# An antibody Fv against a Burkholderiaceae cystatin domain-containing protein

Target sequence: MKRALFALALAAPGVCVAKLPAGLPCPSWPTNIAEVALKNAKIVDIADLDESKTQAQPIAIQQIGKDLYRQVYSITFHSKSGKTFHVITVNNASSEECSMSDVTVYQASKIPE

Starting Fv: VH: EVQLVQSGAEVKKPGESLKISCKGSGYLIRQFMIGWVRQMPGKGLEWMGDILPYLDFATYSEKFKVQVTISADKSISTAYLQWSSLKASDTAMYYCARITFGPGSISSQILAYWGQGTLVTVSS VL: DIVMTQTPLSLSVTPGQPASISCRSSQSVDNSSGKGTVHWYLQKPGQSPQLLIYKASNRFSGVPDRFSGSGSGTDFTLKISRVEAEDVGVYYCSQSYFRLGTFGQGTKVEIK

Modelled complex:
């Protein structure tokens, strides 16, 4: 059974993080796909997004093969009118290519109290 | 190894329709995104638009959105550029390119691999 | 659209001498994850364009180390430390800051 290396990209002091190749985790592909997914689901038109404000925060990364990693992102999109849209993405990437798989996109919302 | 092979040169008359193709290999169809670039004789490169086949999504520059249709058949890893009615001003070299997504940035649409070009000549 | 303005539009270089090409964007092309949304292409005579530099400063695979890129915000530069005969062609910058990319006008590099 192959052991997958799991790395959590945190900015907190004292946290031990597995060493990753340069360029990983990689937000470009999951961000592109999530934007289209929101459009196709009729949640927001891409033209109504302020792409300069898009934020992608890596949550988790796991080595699943030779130079192949499964990554999880939390992505926040901002409309020009000030609305926010939050998604969680899962995709595979290598040190040289962000688009190694399809992207699974989950729309995230706060669970009501 | 990524390869993009475009359909052959075309000589057409104004008013005729045309569909040119760009067939890719060396990647999975779902991670495949293709851009189209026009180069008029003696001129620079112009981004026309792109297609993401697995989500059936095409993006057009404003200049080209009513002039051409961009489509794909993901079952054969092929993208298309299509005119319903050609004009003499459509005479140009047309390139396809595979858009790759470079590491470390949110916006990294990179034209890393290019087809050989399709020369379209439209004349009476 | 973001306008990419290249200077000079034409450059004649003695072999072995350096060359420098400027690309300026009509607005900042740095995003929340940093710089790197400007790319450089070379189109040699009779050939398809080829990628040289991506994300401002990264050389693409197989590109000689005499090519280098730098810049951020609105001001980007491609440098060739020692121009060789095979470097002749038209150099284009581009941005991918927005989903819709744009190209500069091109800079023709010739050997004098």

The site on this cystatin domain-containing protein includes a helical face bearing W29, N32, I33, E35 and V36, and a loop rich in acidic residues, from S94 to V103. Binder residues are always marked heavy or light, and all others belong to the target. Numbering runs sequentially along each chain, with no antibody scheme.

All structures and outcomes here are computed, and none has been tested experimentally. Each round makes replacements in the parent, the best design so far, which changes only when a variant improves on it.

## The heavy-chain loops

What follows from heavy Y54→R/I106→G? The tyrosine lies against W29, I33 and D102 and hydrogen-bonds to the V103 backbone, while the isoleucine touches P27, T31 and T54 through A56.

Result: The variant is predicted to bind far worse. Arginine forms a salt bridge with D102 but loses the other partners, and glycine only grazes S28. Lost packing at both positions probably outweighs the new charge pair.

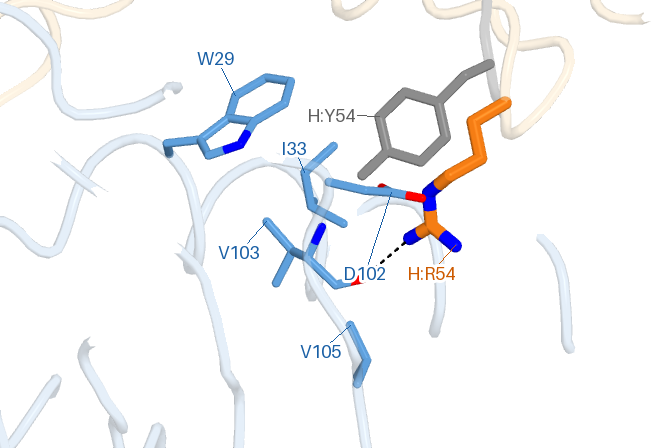
Heavy Y54→R near W29, I33, D102 and V103, with the old side chain gray, the new one orange and target residues blue. Each close-up shows one of several predicted models, with close polar atoms joined by dashes; the discussion ignores those that don't recur across predictions.

How does heavy T100→K fare, where threonine only brushes E97?

Result: This is expected to be a stronger binder and becomes the parent. Lysine hydrogen-bonds to the E96 backbone, and its reach and positive charge likely suit the acidic loop.

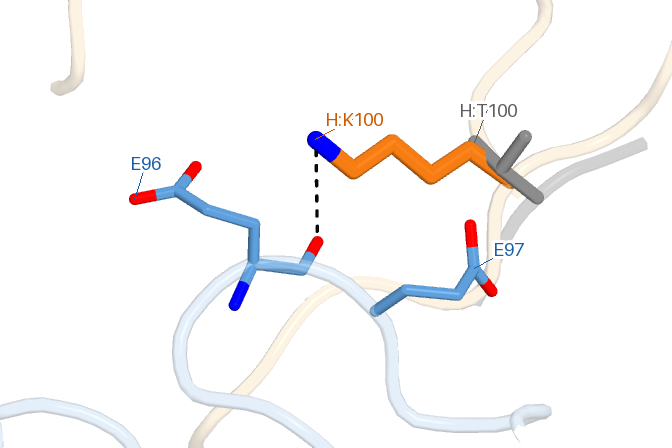
Heavy T100→K beside target E96 and E97.

Heavy Q31 touches S101 and hydrogen-bonds to D102, while heavy F57 rests on V36, K39 and I46. What does heavy Q31→Y/F57→Y do?

Result: The pair is predicted to destabilize the complex. Heavy Y31 spreads over S99 through D102, bonding to S99 instead of D102, and heavy Y57 keeps the same partners. Light R99 loses its bond to the N32 backbone. The lost bonds may matter, but neither replacement can be blamed alone.

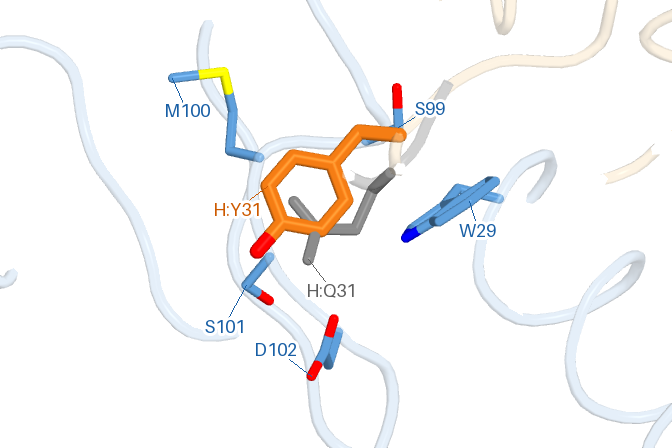
Heavy Q31→Y with target W29 and S99 through D102.

What about heavy Q31→Y/M33→K, replacing that same glutamine and a methionine that scarcely reaches N32?

Result: The design is predicted to bind better, and both replacements carry forward. Tyrosine now covers W29 as well as S99 through D102, hydrogen-bonding to both S99 and D102. Lysine hardly contacts N32. The ring's fit may help, although its contribution cannot be separated from the lysine's.

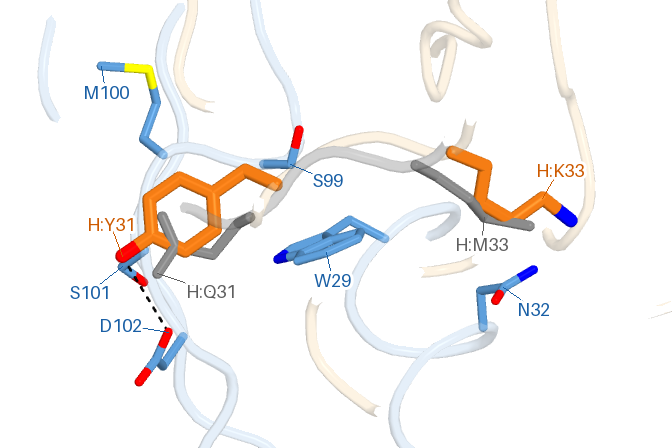
Heavy Q31→Y/M33→K near target W29, N32 and S99 through D102.

## The helical face and neighboring loops

Light R99 forms a salt bridge with E35 and hydrogen bonds with N32 and E51. What happens with light R99→N?

Result: A weaker binder is expected. Asparagine hydrogen-bonds to E35 and E51 but gives up N32 and the salt bridge, suggesting that length and charge matter here.

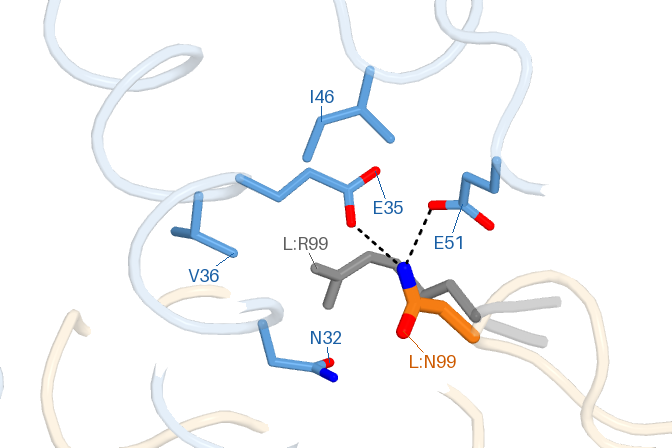
Light R99→N among target N32, E35 and E51.

How does heavy Y31→H/F101→N compare, when the tyrosine covers W29 and S99 through D102, and the phenylalanine meets S28, W29 and N32?

Result: It is predicted to bind worse. Histidine keeps hydrogen bonds but covers less of the loop, and asparagine shifts to bond with C98 and S99. These polar contacts apparently cannot make up for the lost aromatic packing.

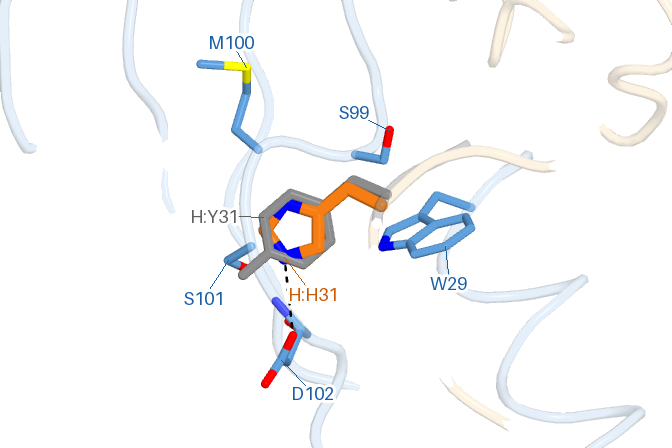
Heavy Y31→H beside target W29, S101 and D102.

What does heavy F57→L do to the ring's contact with V36, K39 and I46, and to the complex?

Result: It is predicted to destabilize the complex greatly. Leucine reaches only V36, and nearby heavy Y54 loses W29 and V103. Spanning this patch seems to take a ring, beyond hydrophobicity alone.

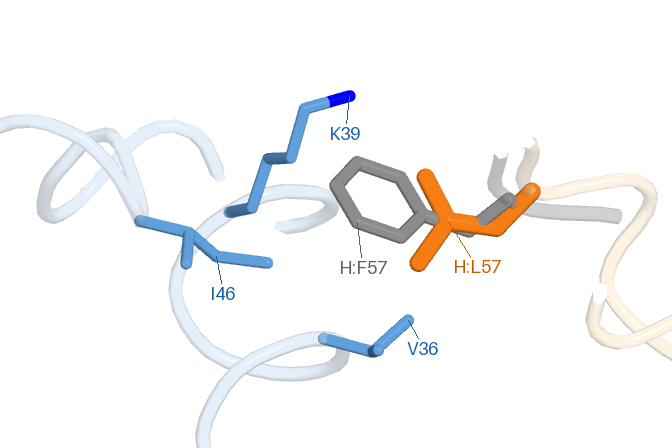
Heavy F57→L facing target V36, K39 and I46.

What comes of heavy F57→Y/P103→L, which changes that same phenylalanine and a proline touching only G23?

Result: The pair is predicted to stabilize the complex and enters the parent. Tyrosine retains all three partners, while leucine reaches G23, C26, E96 and C98. Heavy K100 also gains a salt bridge with E97. The wider packing is a plausible cause, though neither replacement is tested alone.

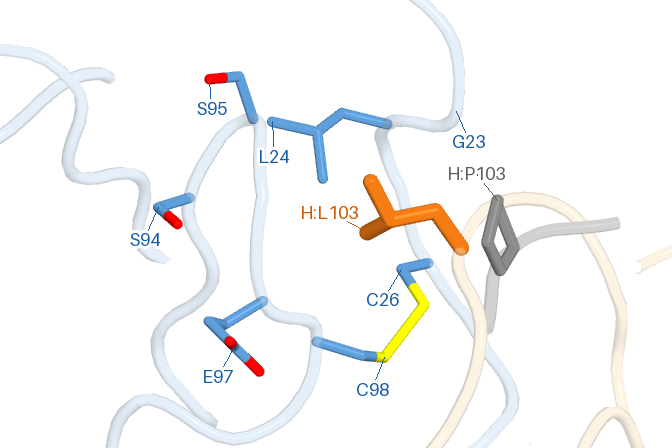
Heavy P103→L near target G23, C26 and C98.

Heavy Y54 contacts W29, I33, D102 and the V103 backbone, and heavy Y57 spans V36, K39 and I46. How does heavy Y54→F/Y57→W fare?

Result: This is expected to be a much weaker binder. Phenylalanine keeps only I33, tryptophan retains its position's partners, and heavy Y31 loses its bonds to D102. The missing hydroxyl may have anchored heavy Y54, but tryptophan's bulk could also contribute.

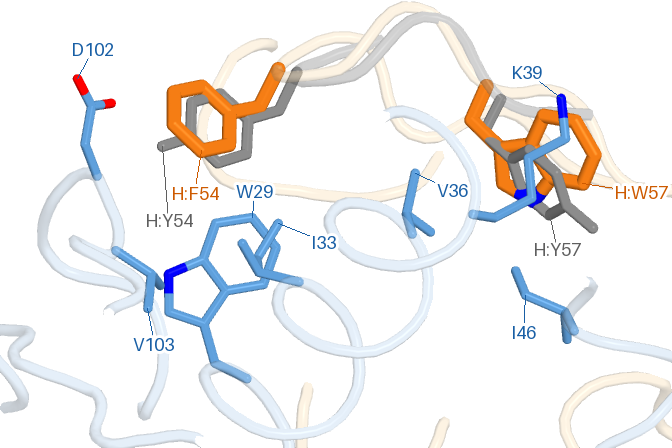
Heavy Y54→F/Y57→W with target I33, V36, K39, I46 and V103.

## Around the acidic loop

What is the effect of heavy K100→R, where lysine bonds to the E96 backbone and pairs with E97?

Result: Predicted binding is essentially unchanged, so lysine stays. Arginine makes the same hydrogen bond and salt bridge, suggesting that either long, positive side chain serves.

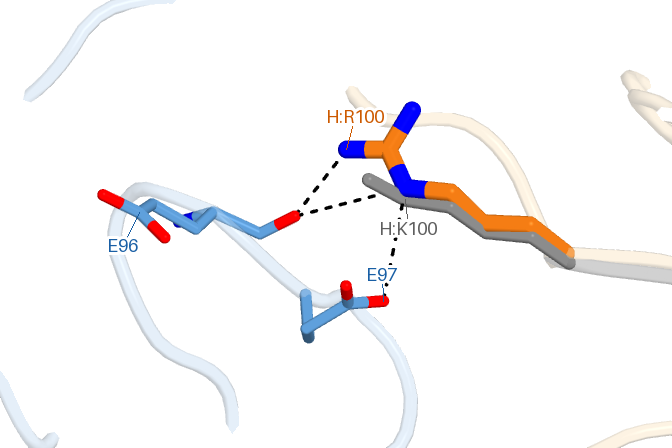
Heavy K100→R beside target E96 and E97.

Heavy Y31 covers W29 and S99 through D102, and heavy Y57 covers V36, K39 and I46. What follows from heavy Y31→A/Y57→A?

Result: The variant is predicted to bind far worse. Heavy A31 retains only S101 and a backbone bond to S99, while heavy A57 just grazes V36. Methyl groups are probably too small for these surfaces.

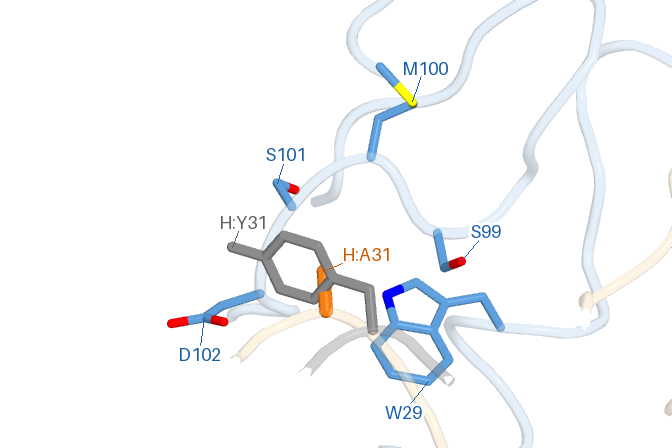
Heavy Y31→A with target W29 and S99 through D102.

## The CDR3 loops and CDR-H2

How does heavy F101→M perform in place of the ring against S28, W29 and N32?

Result: It is expected to be a weaker binder. Methionine keeps S28 and N32 but loses W29, which points to the value of contact between the two aromatic side chains.

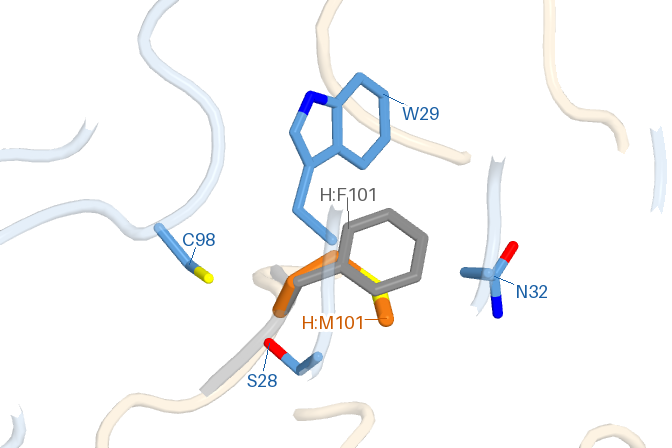
Heavy F101→M near target S28, W29 and N32.

What happens with light R99→H, given arginine's bonds to N32, E35 and E51?

Result: The replacement is predicted to destabilize the complex. Histidine makes just a hydrogen bond to E35. Shorter and mostly neutral, it likely shares asparagine's limitations.

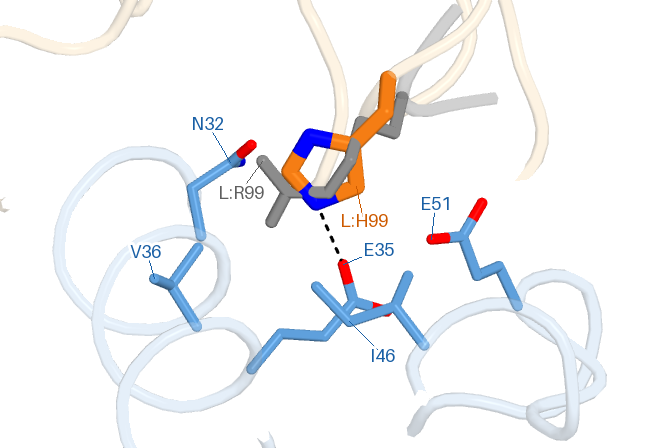
Light R99→H among target N32, E35 and E51.

Heavy L55 touches I33 and V36, while heavy L103 meets G23, C26, E96 and C98. What does heavy L55→P/L103→V do?

Result: The design is predicted to bind worse. Proline loses I33, valine loses E96 and C98, and heavy Y31 no longer bonds to D102. Shorter reach at either position could explain the decline.

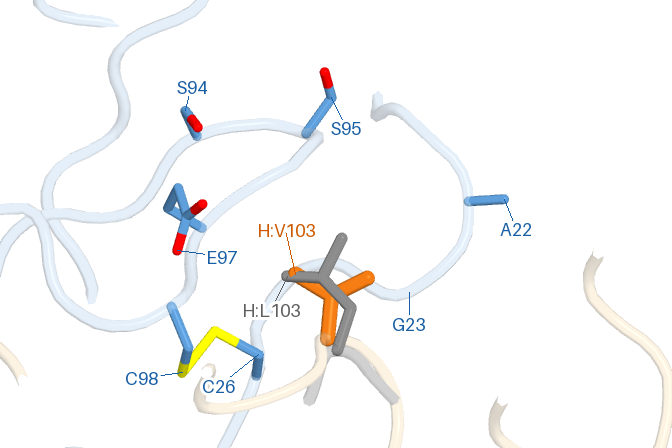
Heavy L103→V near target G23, C26 and C98.

What about heavy F101→Y/L103→V, changing that same leucine and the ring on S28, W29 and N32?

Result: A much weaker binder is expected. Tyrosine adds contact with S99 and hydrogen bonds with N32 and C98, while valine again loses E96 and C98, and heavy I106 leaves Q55 and A56. These mixed changes do not readily explain so large a drop.

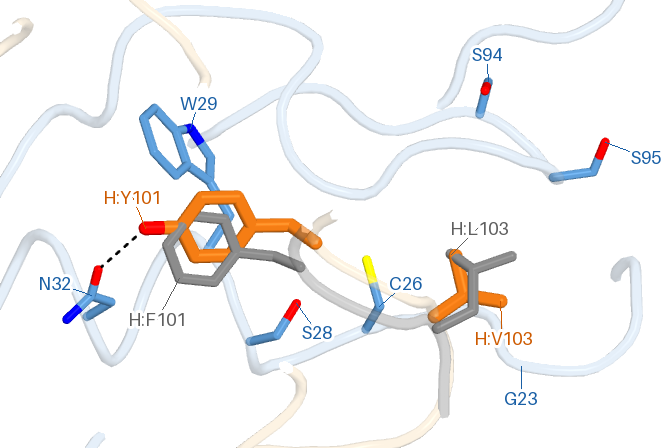
Heavy F101→Y/L103→V with target G23, C26, W29 and N32.

Heavy Y57 lies across V36, K39 and I46, and light F98 rests against E51. How does heavy Y57→A/light F98→Y fare?

Result: The pair is predicted to destabilize the complex severely. Alanine scarcely reaches V36, light Y98 keeps E51, and light R99 loses its bond to the N32 backbone. Removing the heavy-chain ring is the likelier cause, consistent with leucine's effect there.

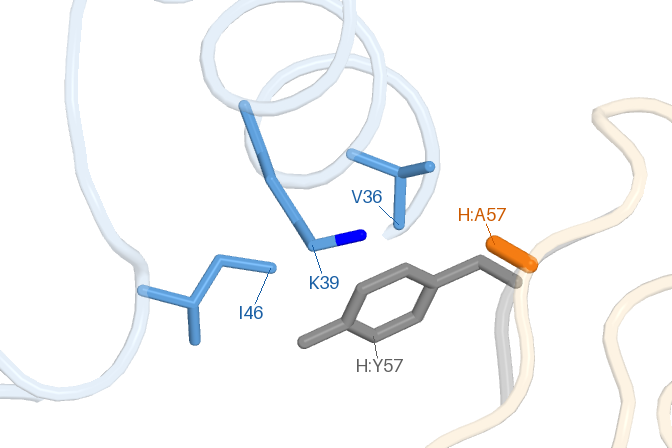
Heavy Y57→A facing target V36, K39 and I46.

## The whole interface

The best design, from round eight, carries heavy Q31→Y/M33→K/F57→Y/T100→K/P103→L. It is predicted to bind far better than the starting Fv, with a confidently modelled interface.

Final Fv: VH: EVQLVQSGAEVKKPGESLKISCKGSGYLIRYFKIGWVRQMPGKGLEWMGDILPYLDYATYSEKFKVQVTISADKSISTAYLQWSSLKASDTAMYYCARIKFGLGSISSQILAYWGQGTLVTVSS VL: DIVMTQTPLSLSVTPGQPASISCRSSQSVDNSSGKGTVHWYLQKPGQSPQLLIYKASNRFSGVPDRFSGSGSGTDFTLKISRVEAEDVGVYYCSQSYFRLGTFGQGTKVEIK

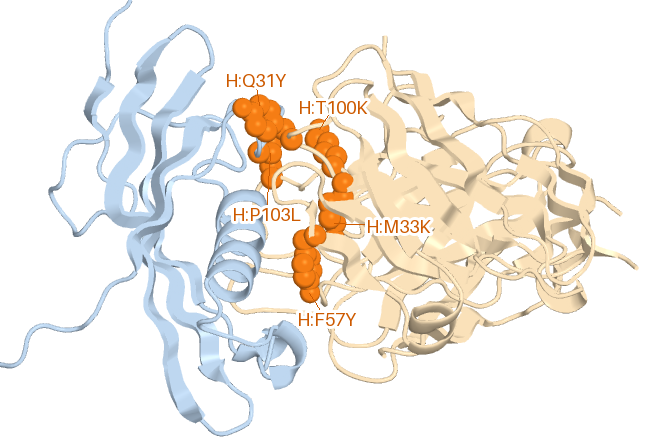
The final complex, with the target pale blue, the binder pale orange and side chains that differ from the start as orange spheres.

The predictions favor aromatic coverage of the helical face and its border: phenylalanine or tyrosine at heavy 57 across V36, K39 and I46, and phenylalanine at heavy 101 against W29. They also favor long, positive side chains facing acids, with lysine or arginine at heavy 100 near E97 and arginine at light 99 near E35.

Paired replacements give less certain support for tyrosines at heavy 31 and 54, leucines at heavy 55 and 103, and isoleucine at heavy 106. Heavy K33 has no established role of its own. The models disfavor shrinking the packing side chains, removing the charge at light 99, and trading broad packing for extra polar bonds.